User: A phenylalanine sits at the very tip of my target, the transcriptional regulator MraZ from Lactobacillaceae, and a 76-residue minibinder is modelled against it.

The target is: MFMGTYQHTLDTKNRLIIPAKFRNQLGDAFVITRWMDHSLRAYTMSGWQDFSAKINALPETNAKARQFKRFVFGGALEVEFDKQGRVNLSQTLREYANIDKDVTVFGLGDDTFELWSAEKWQAYEEETAENFDDIADGLEDLGF

The starting binder is: SSPAFRALVADPRAFYRSLSPRQQRKLRKVARFFRRFFPELLIEAGMVGALDEDVEDPEIEAEGLAVILAALRRRQ

Modelled complex:
């Protein structure tokens, strides 16, 4: 279970330290892929296996499923920790997420976590704070 | 379940079209929130088209919301 928000910085070799509380749950390697809002999503190896099975069960005749599979699997990279608990963040993933130096590591309390540009995360969090009252109000107003 | 919930689940596209423009904007915000935090429910239902951020189709967003809310209710 990944919880909390952590701020870290890429080093000059584009390596990112993963919070110790997260590393303790990851084993020797994990998977990072492209995700919504130009974020990156990280899976444990077992979580990736489960997610992959769900995606691979989608009908091949579904064009949106093929497009989604290409997006997620085509962007996926297995990463391994070095001795200092760092992982290399590839240029392709950094470019997708617009990560230059400052990274926010964010867990929502499940078996995945996310990596964001710190600047984008701040903008997203500010927007989400404004929208939380709107979501609650919308649920009530729509009658849900 | 509420009448609105039943209407959404029964025909989410028609439900969306019946809303005022203000309510349509609210539904889209609600749908995008649930899509962001419950994407696995859409994947399990085969509704991966609802996850495509490049296609902003509000009726697809309403379908995605119906799937997610129905799935969450079954888990109660």
């Amino acid at each position: 279970m990944f919880m909390g928000t952590y701020q870290h910085t890429l080093d000059t070799k584009n390596r990112l330290i993963i919070p110790a509380k997260f590393r303790n749950q990851l084993g020797d390697a994990f998977v990072i892929t492209r995700w919504m809002d130009h974020s990156l999503r990280a899976y444990t190896m077992s979580g990736w296996q489960d997610f992959s099975a769900k995606i691979n069960a989608l009908p091949e005749t579904n064009a949106k499923a093929r497009q989604f599979k290409r997006f997620v699997f085509g962007g996926a990279l297995e990463v391994e920790f070095d001795k200092q608990g760092r992982v290399n963040l590839s240029q392709t993933l950094r470019e997708y997420a617009n990560i230059d130096k400052d990274v926010t590591v964010f867990g929502l309390g499940d078996d995945t976590f996310e990596l964001w540009s710190a600047e984008k995360w701040q903008a997203y969090e500010e927007e989400t704070a404004e929208n939380f009252d709107d979501i609650a109000d919308g649920l009530e107003d729509l009658g849900f | 379940s509420s009448p609105a919930f039943r209407a959404l689940v029964a025909d989410p596209r028609a439900f969306y079209r019946s809303l005022s423009p203000r309510q349509q904007r609210k539904l889209r915000k609600v749908a995008r929130f649930f899509r962001r935090f419950f994407p696995e429910l859409l994947i399990e239902a085969g509704m991966v088209g609802a996850l495509d951020e490049d296609v902003e189709d509000p009726e697809i967003e309403a379908e995605g919301l119906a799937v997610i809310l129905a799935a969450l209710r079954r888990r109660q």

Reply: That is target Phe144, which ends a stretch rich in acidic and hydrophobic residues. All structures and binding outcomes here are predicted, not measured. Each candidate makes substitutions in the template, the best binder so far, and is compared with it.

User: What does isoleucine in place of Lys29 do?

Reply: The modelled interaction gets stronger, and this becomes the template. Lysine forms a salt bridge with target Asp134, whereas isoleucine rests against Asn131, Asp134 and Ile135. Covering this helix probably outweighs the charge pair, though contacts at the binder's N-terminus also shift.

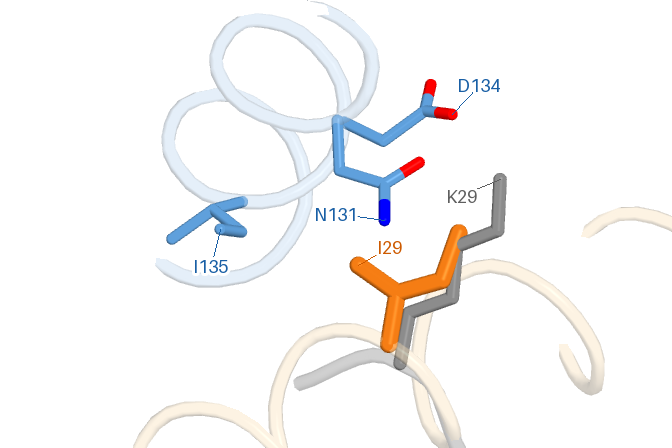
Isoleucine in place of Lys29, old side chain gray and new orange, with target Asn131, Asp134 and Ile135 in blue. Only one of the repeated predictions is pictured each time, with dashes for its possible hydrogen bonds; the text goes by what most predictions agree on, which may be fewer bonds.

User: And alanine in place of Val48?

Reply: That is computed to be strongly unfavorable. Valine nestles among target Leu58, Lys64, Ala65 and Phe68; with alanine, the binder cannot be placed reliably. A lone methyl is probably too small for this hydrophobic patch.

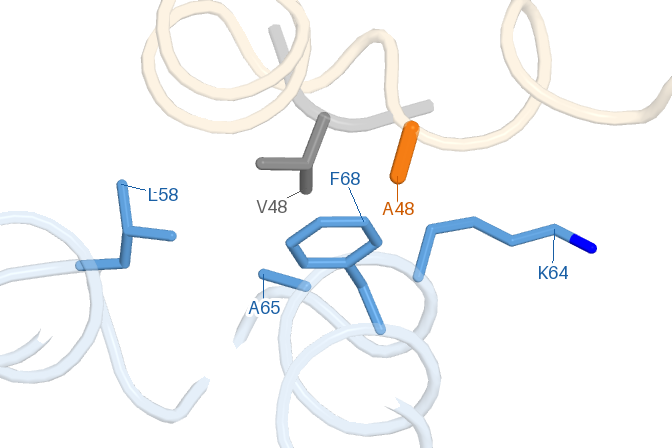
Alanine in place of Val48, with target Leu58, Lys64, Ala65 and Phe68.

User: Histidine in place of Lys26, methionine in place of Arg36 and valine in place of Phe37?

Reply: The modelled interaction weakens. Histidine trades a salt bridge to target Asp141 for a hydrogen bond, methionine meets target Tyr124 but forfeits bridges to Asp37 and Glu114, and valine loses target Leu108. Lost charge pairing may contribute.

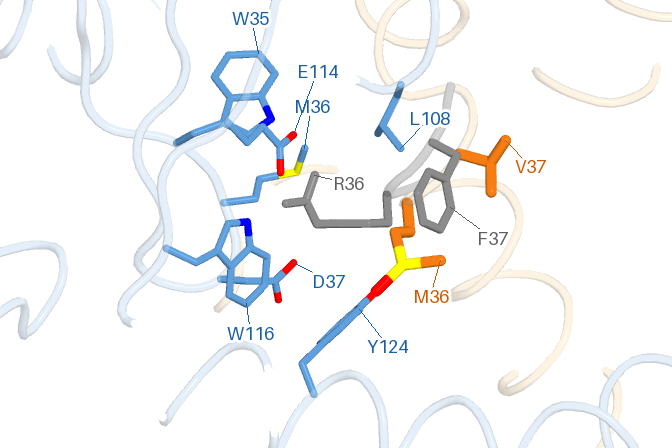
Methionine in place of Arg36 and valine in place of Phe37, with target Asp37, Leu108, Glu114 and Tyr124.

User: Tyrosine in place of Phe15, glutamate in place of Asp52 and alanine in place of Val67?

Reply: Together they strengthen the modelled interaction and enter the template. The longer glutamate keeps the bridge to target Lys64 and also lies against it. Tyrosine retains target Leu142, and position 67 has no stable contact. No single substitution can be credited.

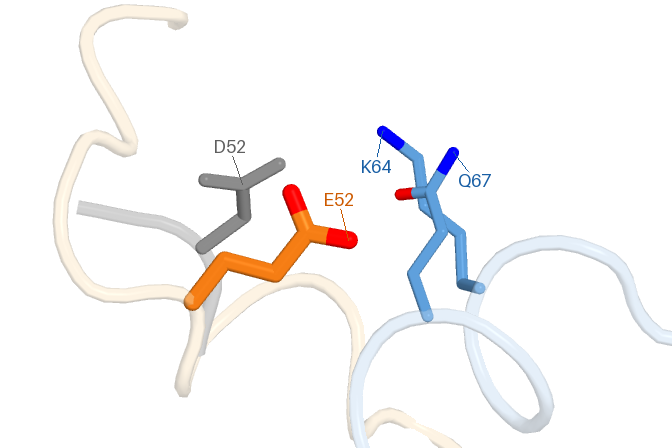
Glutamate in place of Asp52, with target Lys64 and Gln67.

User: What about leucine in place of Phe34 and valine in place of Ala50?

Reply: The pair is computed to be favorable and is carried forward. Leucine only grazes target Leu139, which phenylalanine rests on, and position 50 stays off the target. Binder Leu69 gains target Leu142 while other contacts vanish, leaving no clear explanation.

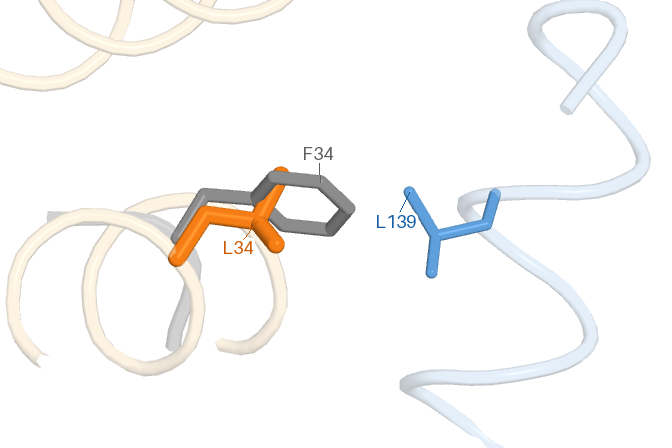
Leucine in place of Phe34, with target Leu139.

User: Isoleucine in place of Ser2, asparagine in place of Lys26 and glutamine in place of Arg73?

Reply: The modelled interaction gets much weaker. Each removes a polar link to the target's tail: serine's hydrogen bond to the Leu142 backbone, lysine's bridge to Asp141, and arginine's bond to the Gly143 backbone.

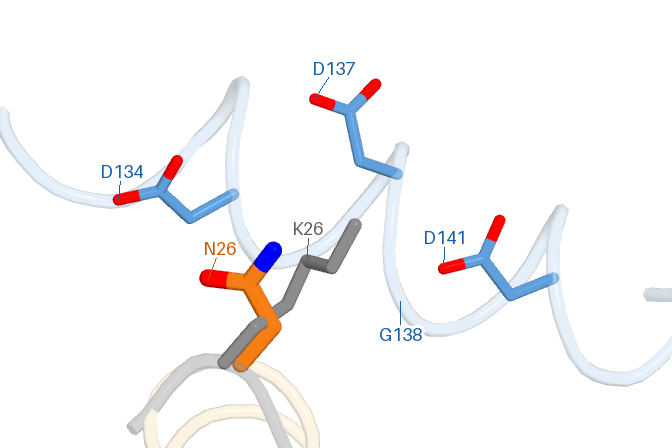
Asparagine in place of Lys26, with target Asp134, Asp137, Gly138 and Asp141.

User: Phenylalanine in place of Leu8, valine in place of Ile29 and arginine in place of Val50?

Reply: This set is computed to be highly unfavorable. Positions 8 and 29 keep their target partners and position 50 still has none, so direct contacts do not explain the drop.

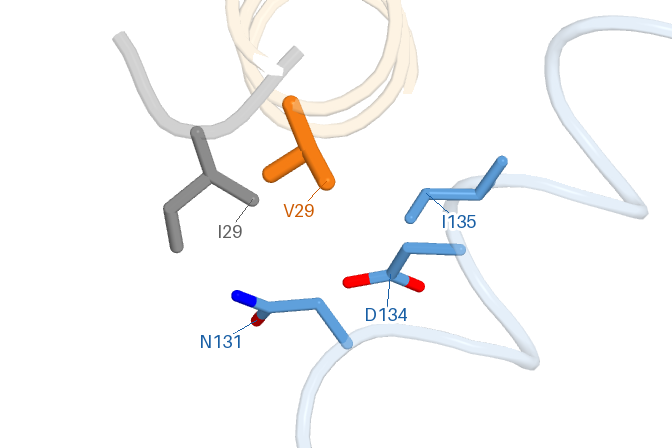
Valine in place of Ile29, with target Asn131, Asp134 and Ile135.

User: How about glutamine in place of Arg35 and valine in place of Pro39?

Reply: The modelled interaction is essentially unchanged, and the template stays. Glutamine lets go of target Met36, while valine picks it up alongside Trp35, possibly compensating.

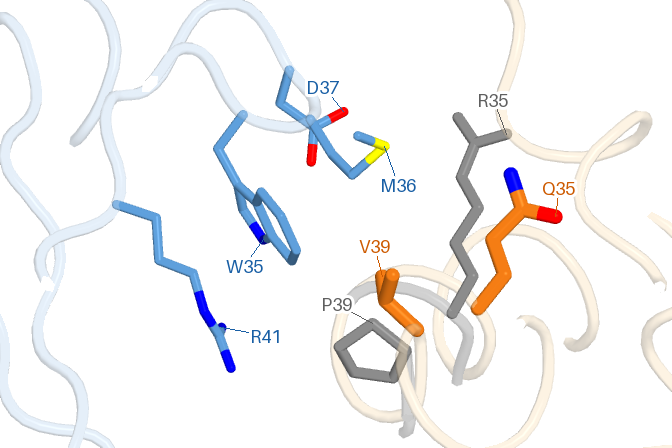
Glutamine in place of Arg35 and valine in place of Pro39, with target Trp35 and Met36.

User: Asparagine in place of Ser2, phenylalanine in place of Arg36 and tryptophan in place of Leu69?

Reply: Predicted binding weakens sharply. Phenylalanine reaches more hydrophobic target residues, including Phe106 and Trp121, but cannot pair with Asp37 and Glu114. Asparagine and tryptophan both engage the target's tail, while binder Arg73 loses it. The added packing apparently cannot replace the lost polar links.

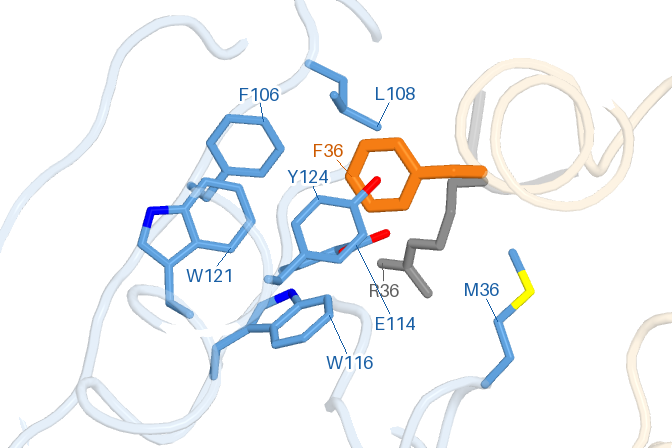
Phenylalanine in place of Arg36, with target Phe106, Glu114, Trp116 and Trp121.

User: Tryptophan in place of Phe5, alanine in place of Val30 and tyrosine in place of Phe37?

Reply: The result is a far weaker modelled interaction. Both aromatics keep their partners, but alanine loses target Ile135 and Gly138, retaining only Leu139. Binder Lys26 also loses its salt bridge, suggesting a looser fit along this helix.

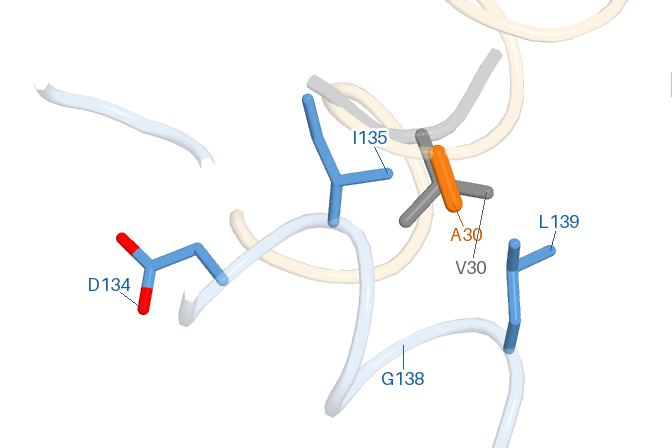
Alanine in place of Val30, with target Ile135, Gly138 and Leu139.

User: Phenylalanine in place of Ala31, alanine in place of Arg35 and leucine in place of Ile68?

Reply: These are computed to be unfavorable. Alanine scarcely reaches target Met36, where arginine lies. Positions 31 and 68 make no lasting target contact, so any effect of theirs is probably indirect.

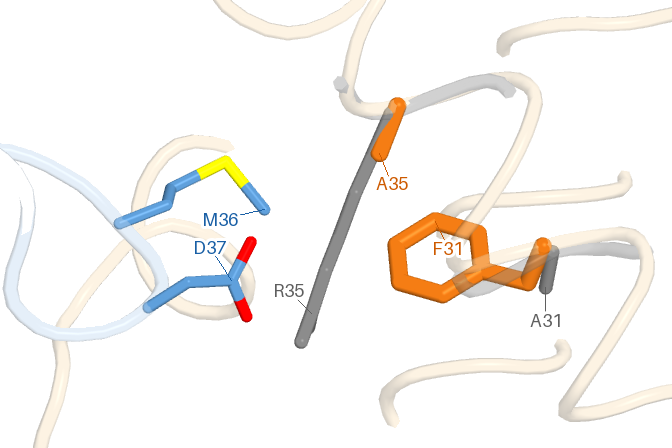
Alanine in place of Arg35 and phenylalanine in place of Ala31, with target Met36 and Asp37.

User: What does glutamate in place of Gln23 do?

Reply: Predicted binding holds level, so the template stands. Neither side chain engages the target consistently.

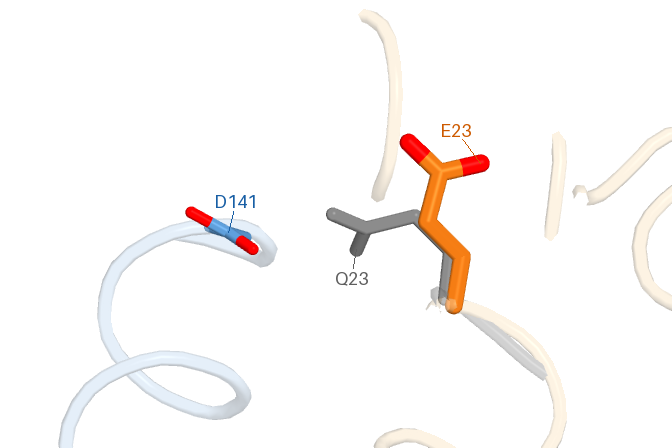
Glutamate in place of Gln23, with target Asp141.

User: Serine in place of Ile29, leucine in place of Val30 and tyrosine in place of Leu65?

Reply: The modelled interaction becomes far weaker. Serine only brushes target Asn131, Asp134 and Ile135, leucine loses Ile135, and tyrosine drops a marginal contact with Leu142. Uncovering target Ile135 is a plausible cause.

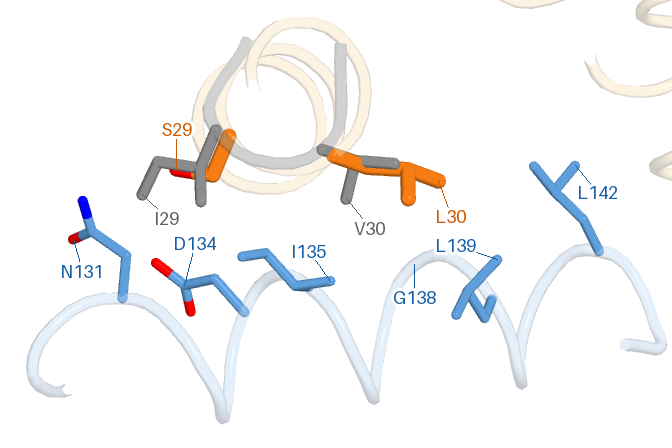
Serine in place of Ile29 and leucine in place of Val30, with target Asn131, Ile135 and Leu139.

User: And isoleucine in place of Phe37 with asparagine in place of Gly49?

Reply: They are computed to be about neutral and are not kept. Contact with target Leu108 disappears while contact with Lys64 firms up, perhaps an even trade.

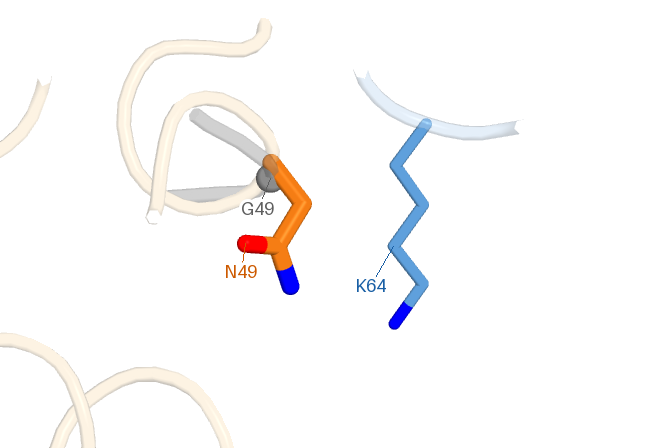
Asparagine in place of Gly49, with target Lys64.

User: Glutamate in place of Gln23, isoleucine in place of Glu52 and leucine in place of Ile60?

Reply: The modelled interaction gets stronger, and all three join the template. Isoleucine exchanges the bridge to target Lys64 for packing against Gln67 and Phe68. That hydrophobic contact may be responsible, since the other two positions stay off the target, but it is not tested alone.

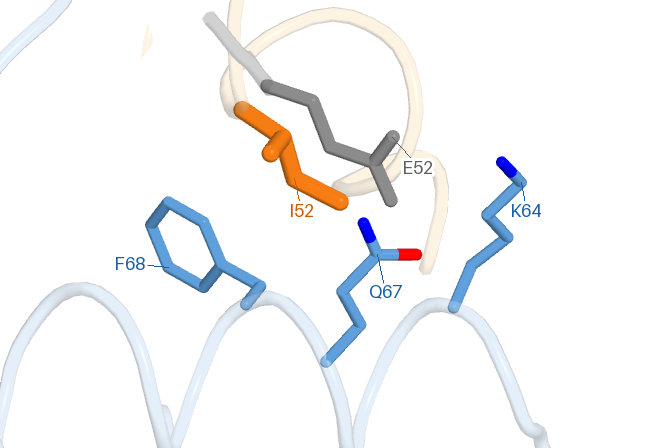
Isoleucine in place of Glu52, with target Lys64, Gln67 and Phe68.

User: Tyrosine in place of Phe33, aspartate in place of Val48 and lysine in place of Leu69?

Reply: This candidate is computed to be strongly unfavorable, with no dependable binding arrangement. All three add polarity where the template meets hydrophobic target residues: Ile135, Phe68 and Phe144, respectively. Burying the new charges is likely costly.

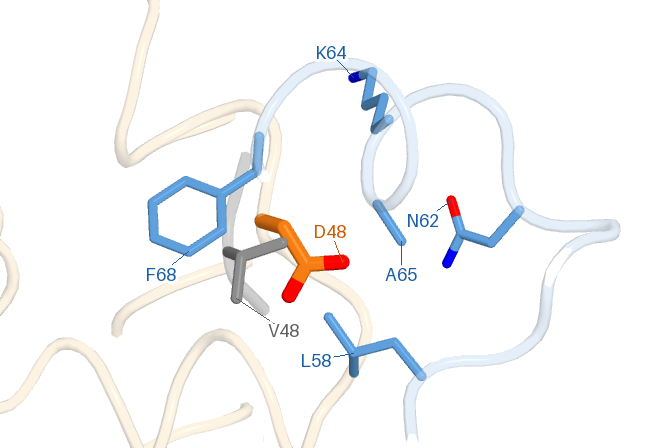
Aspartate in place of Val48, with target Leu58, Ala65 and Phe68.

User: Tryptophan in place of Phe5, valine in place of Arg35 and aspartate in place of Val48?

Reply: Predicted binding is much weaker. Positions 5 and 35 keep their partners, but aspartate leaves target Leu58, Ala65 and Phe68 and merely skims Lys64. That patch seems to reject a carboxylate.

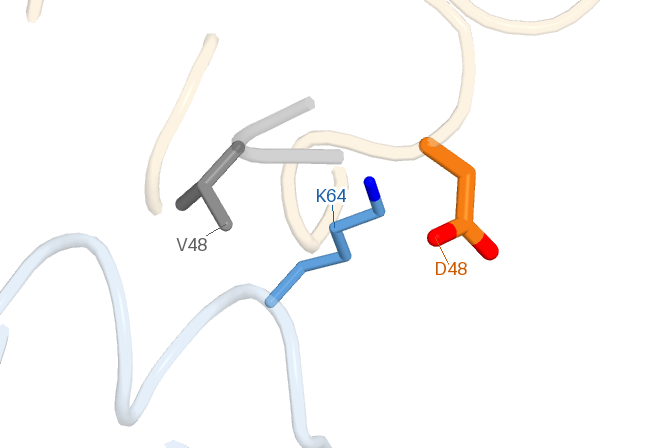
Aspartate in place of Val48, with target Lys64 and the old binder overlaid on the new pose.

User: Leucine in place of Phe5, aspartate in place of Pro39 and tyrosine in place of Ile43?

Reply: The modelled interaction gets weaker. Leucine keeps target Phe144 and aspartate adds a bridge to target Arg41, but tyrosine loses target Lys54 and binder Arg73 releases the tail. The losses appear to outweigh the new bridge.

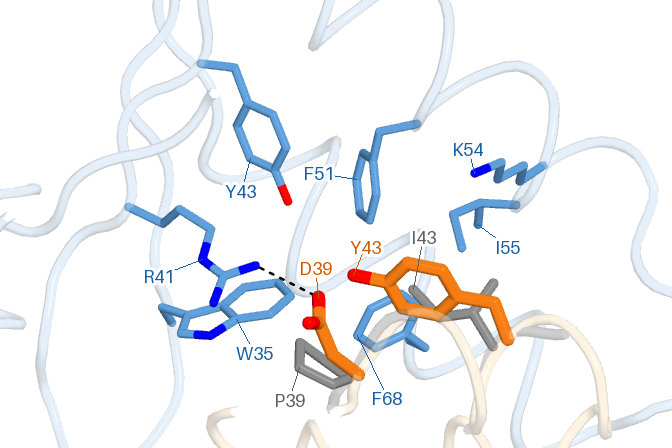
Aspartate in place of Pro39 and tyrosine in place of Ile43, with target Trp35, Arg41, Phe51, Lys54 and Ile55.

User: What about phenylalanine in place of Leu51?

Reply: It is computed to be unfavorable. The ring adds target Trp35 to leucine's partners, Met36 and Phe68, but binder Val48 loses target Ala65. The extra bulk may unseat that valine.

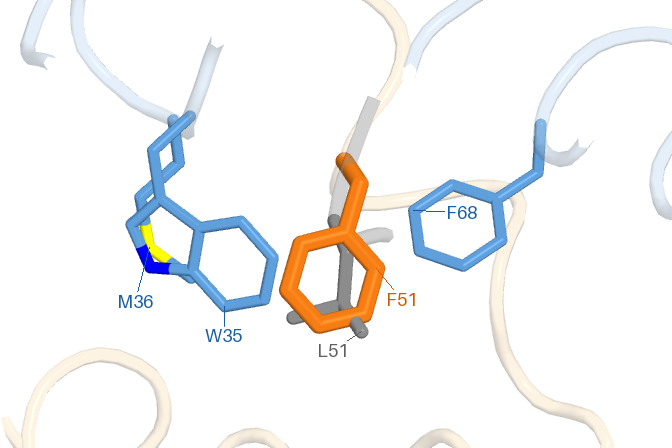
Phenylalanine in place of Leu51, with target Trp35, Met36 and Phe68.

User: Which design comes out best, and what does this target want?

Reply: The best carries Tyr15, Glu23, Ile29, Leu34, Val50, Ile52, Leu60 and Ala67. Its modelled interaction is far stronger than the starting binder's, and its interface is confidently predicted.

Its sequence is: SSPAFRALVADPRAYYRSLSPREQRKLRIVARFLRRFFPELLIEAGMVGVLIEDVEDPELEAEGLAAILAALRRRQ

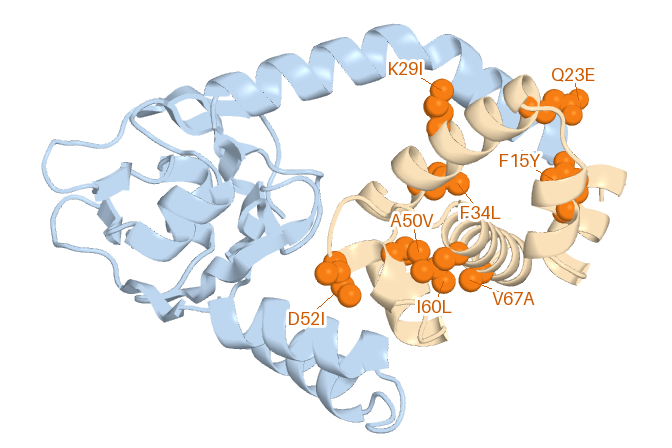
The whole complex, target pale blue and binder pale orange, with side chains that differ from the start as orange spheres.

The predictions favor medium-sized aliphatic side chains on two surfaces. Binder Val48, Leu51 and Ile52 surround target Phe68, with binder Ile43 packing nearby, while binder Ile29 and Val30 cover target Ile135. They also favor positive charge at binder Lys26 and Arg36, facing target Asp141, Asp37 and Glu114. The target's tail is held by hydrogen bonds from binder Ser2 and Arg73 and by hydrophobic binder Phe5 and Leu69.

They disfavor shrinking or charging position 48, putting a bulky ring at 51, uncovering target Ile135, and trading away the basic residues that face target acids. Evidence is most direct at binder positions 29, 48 and 51, where substitutions occur alone; the rest is inferred from combinations.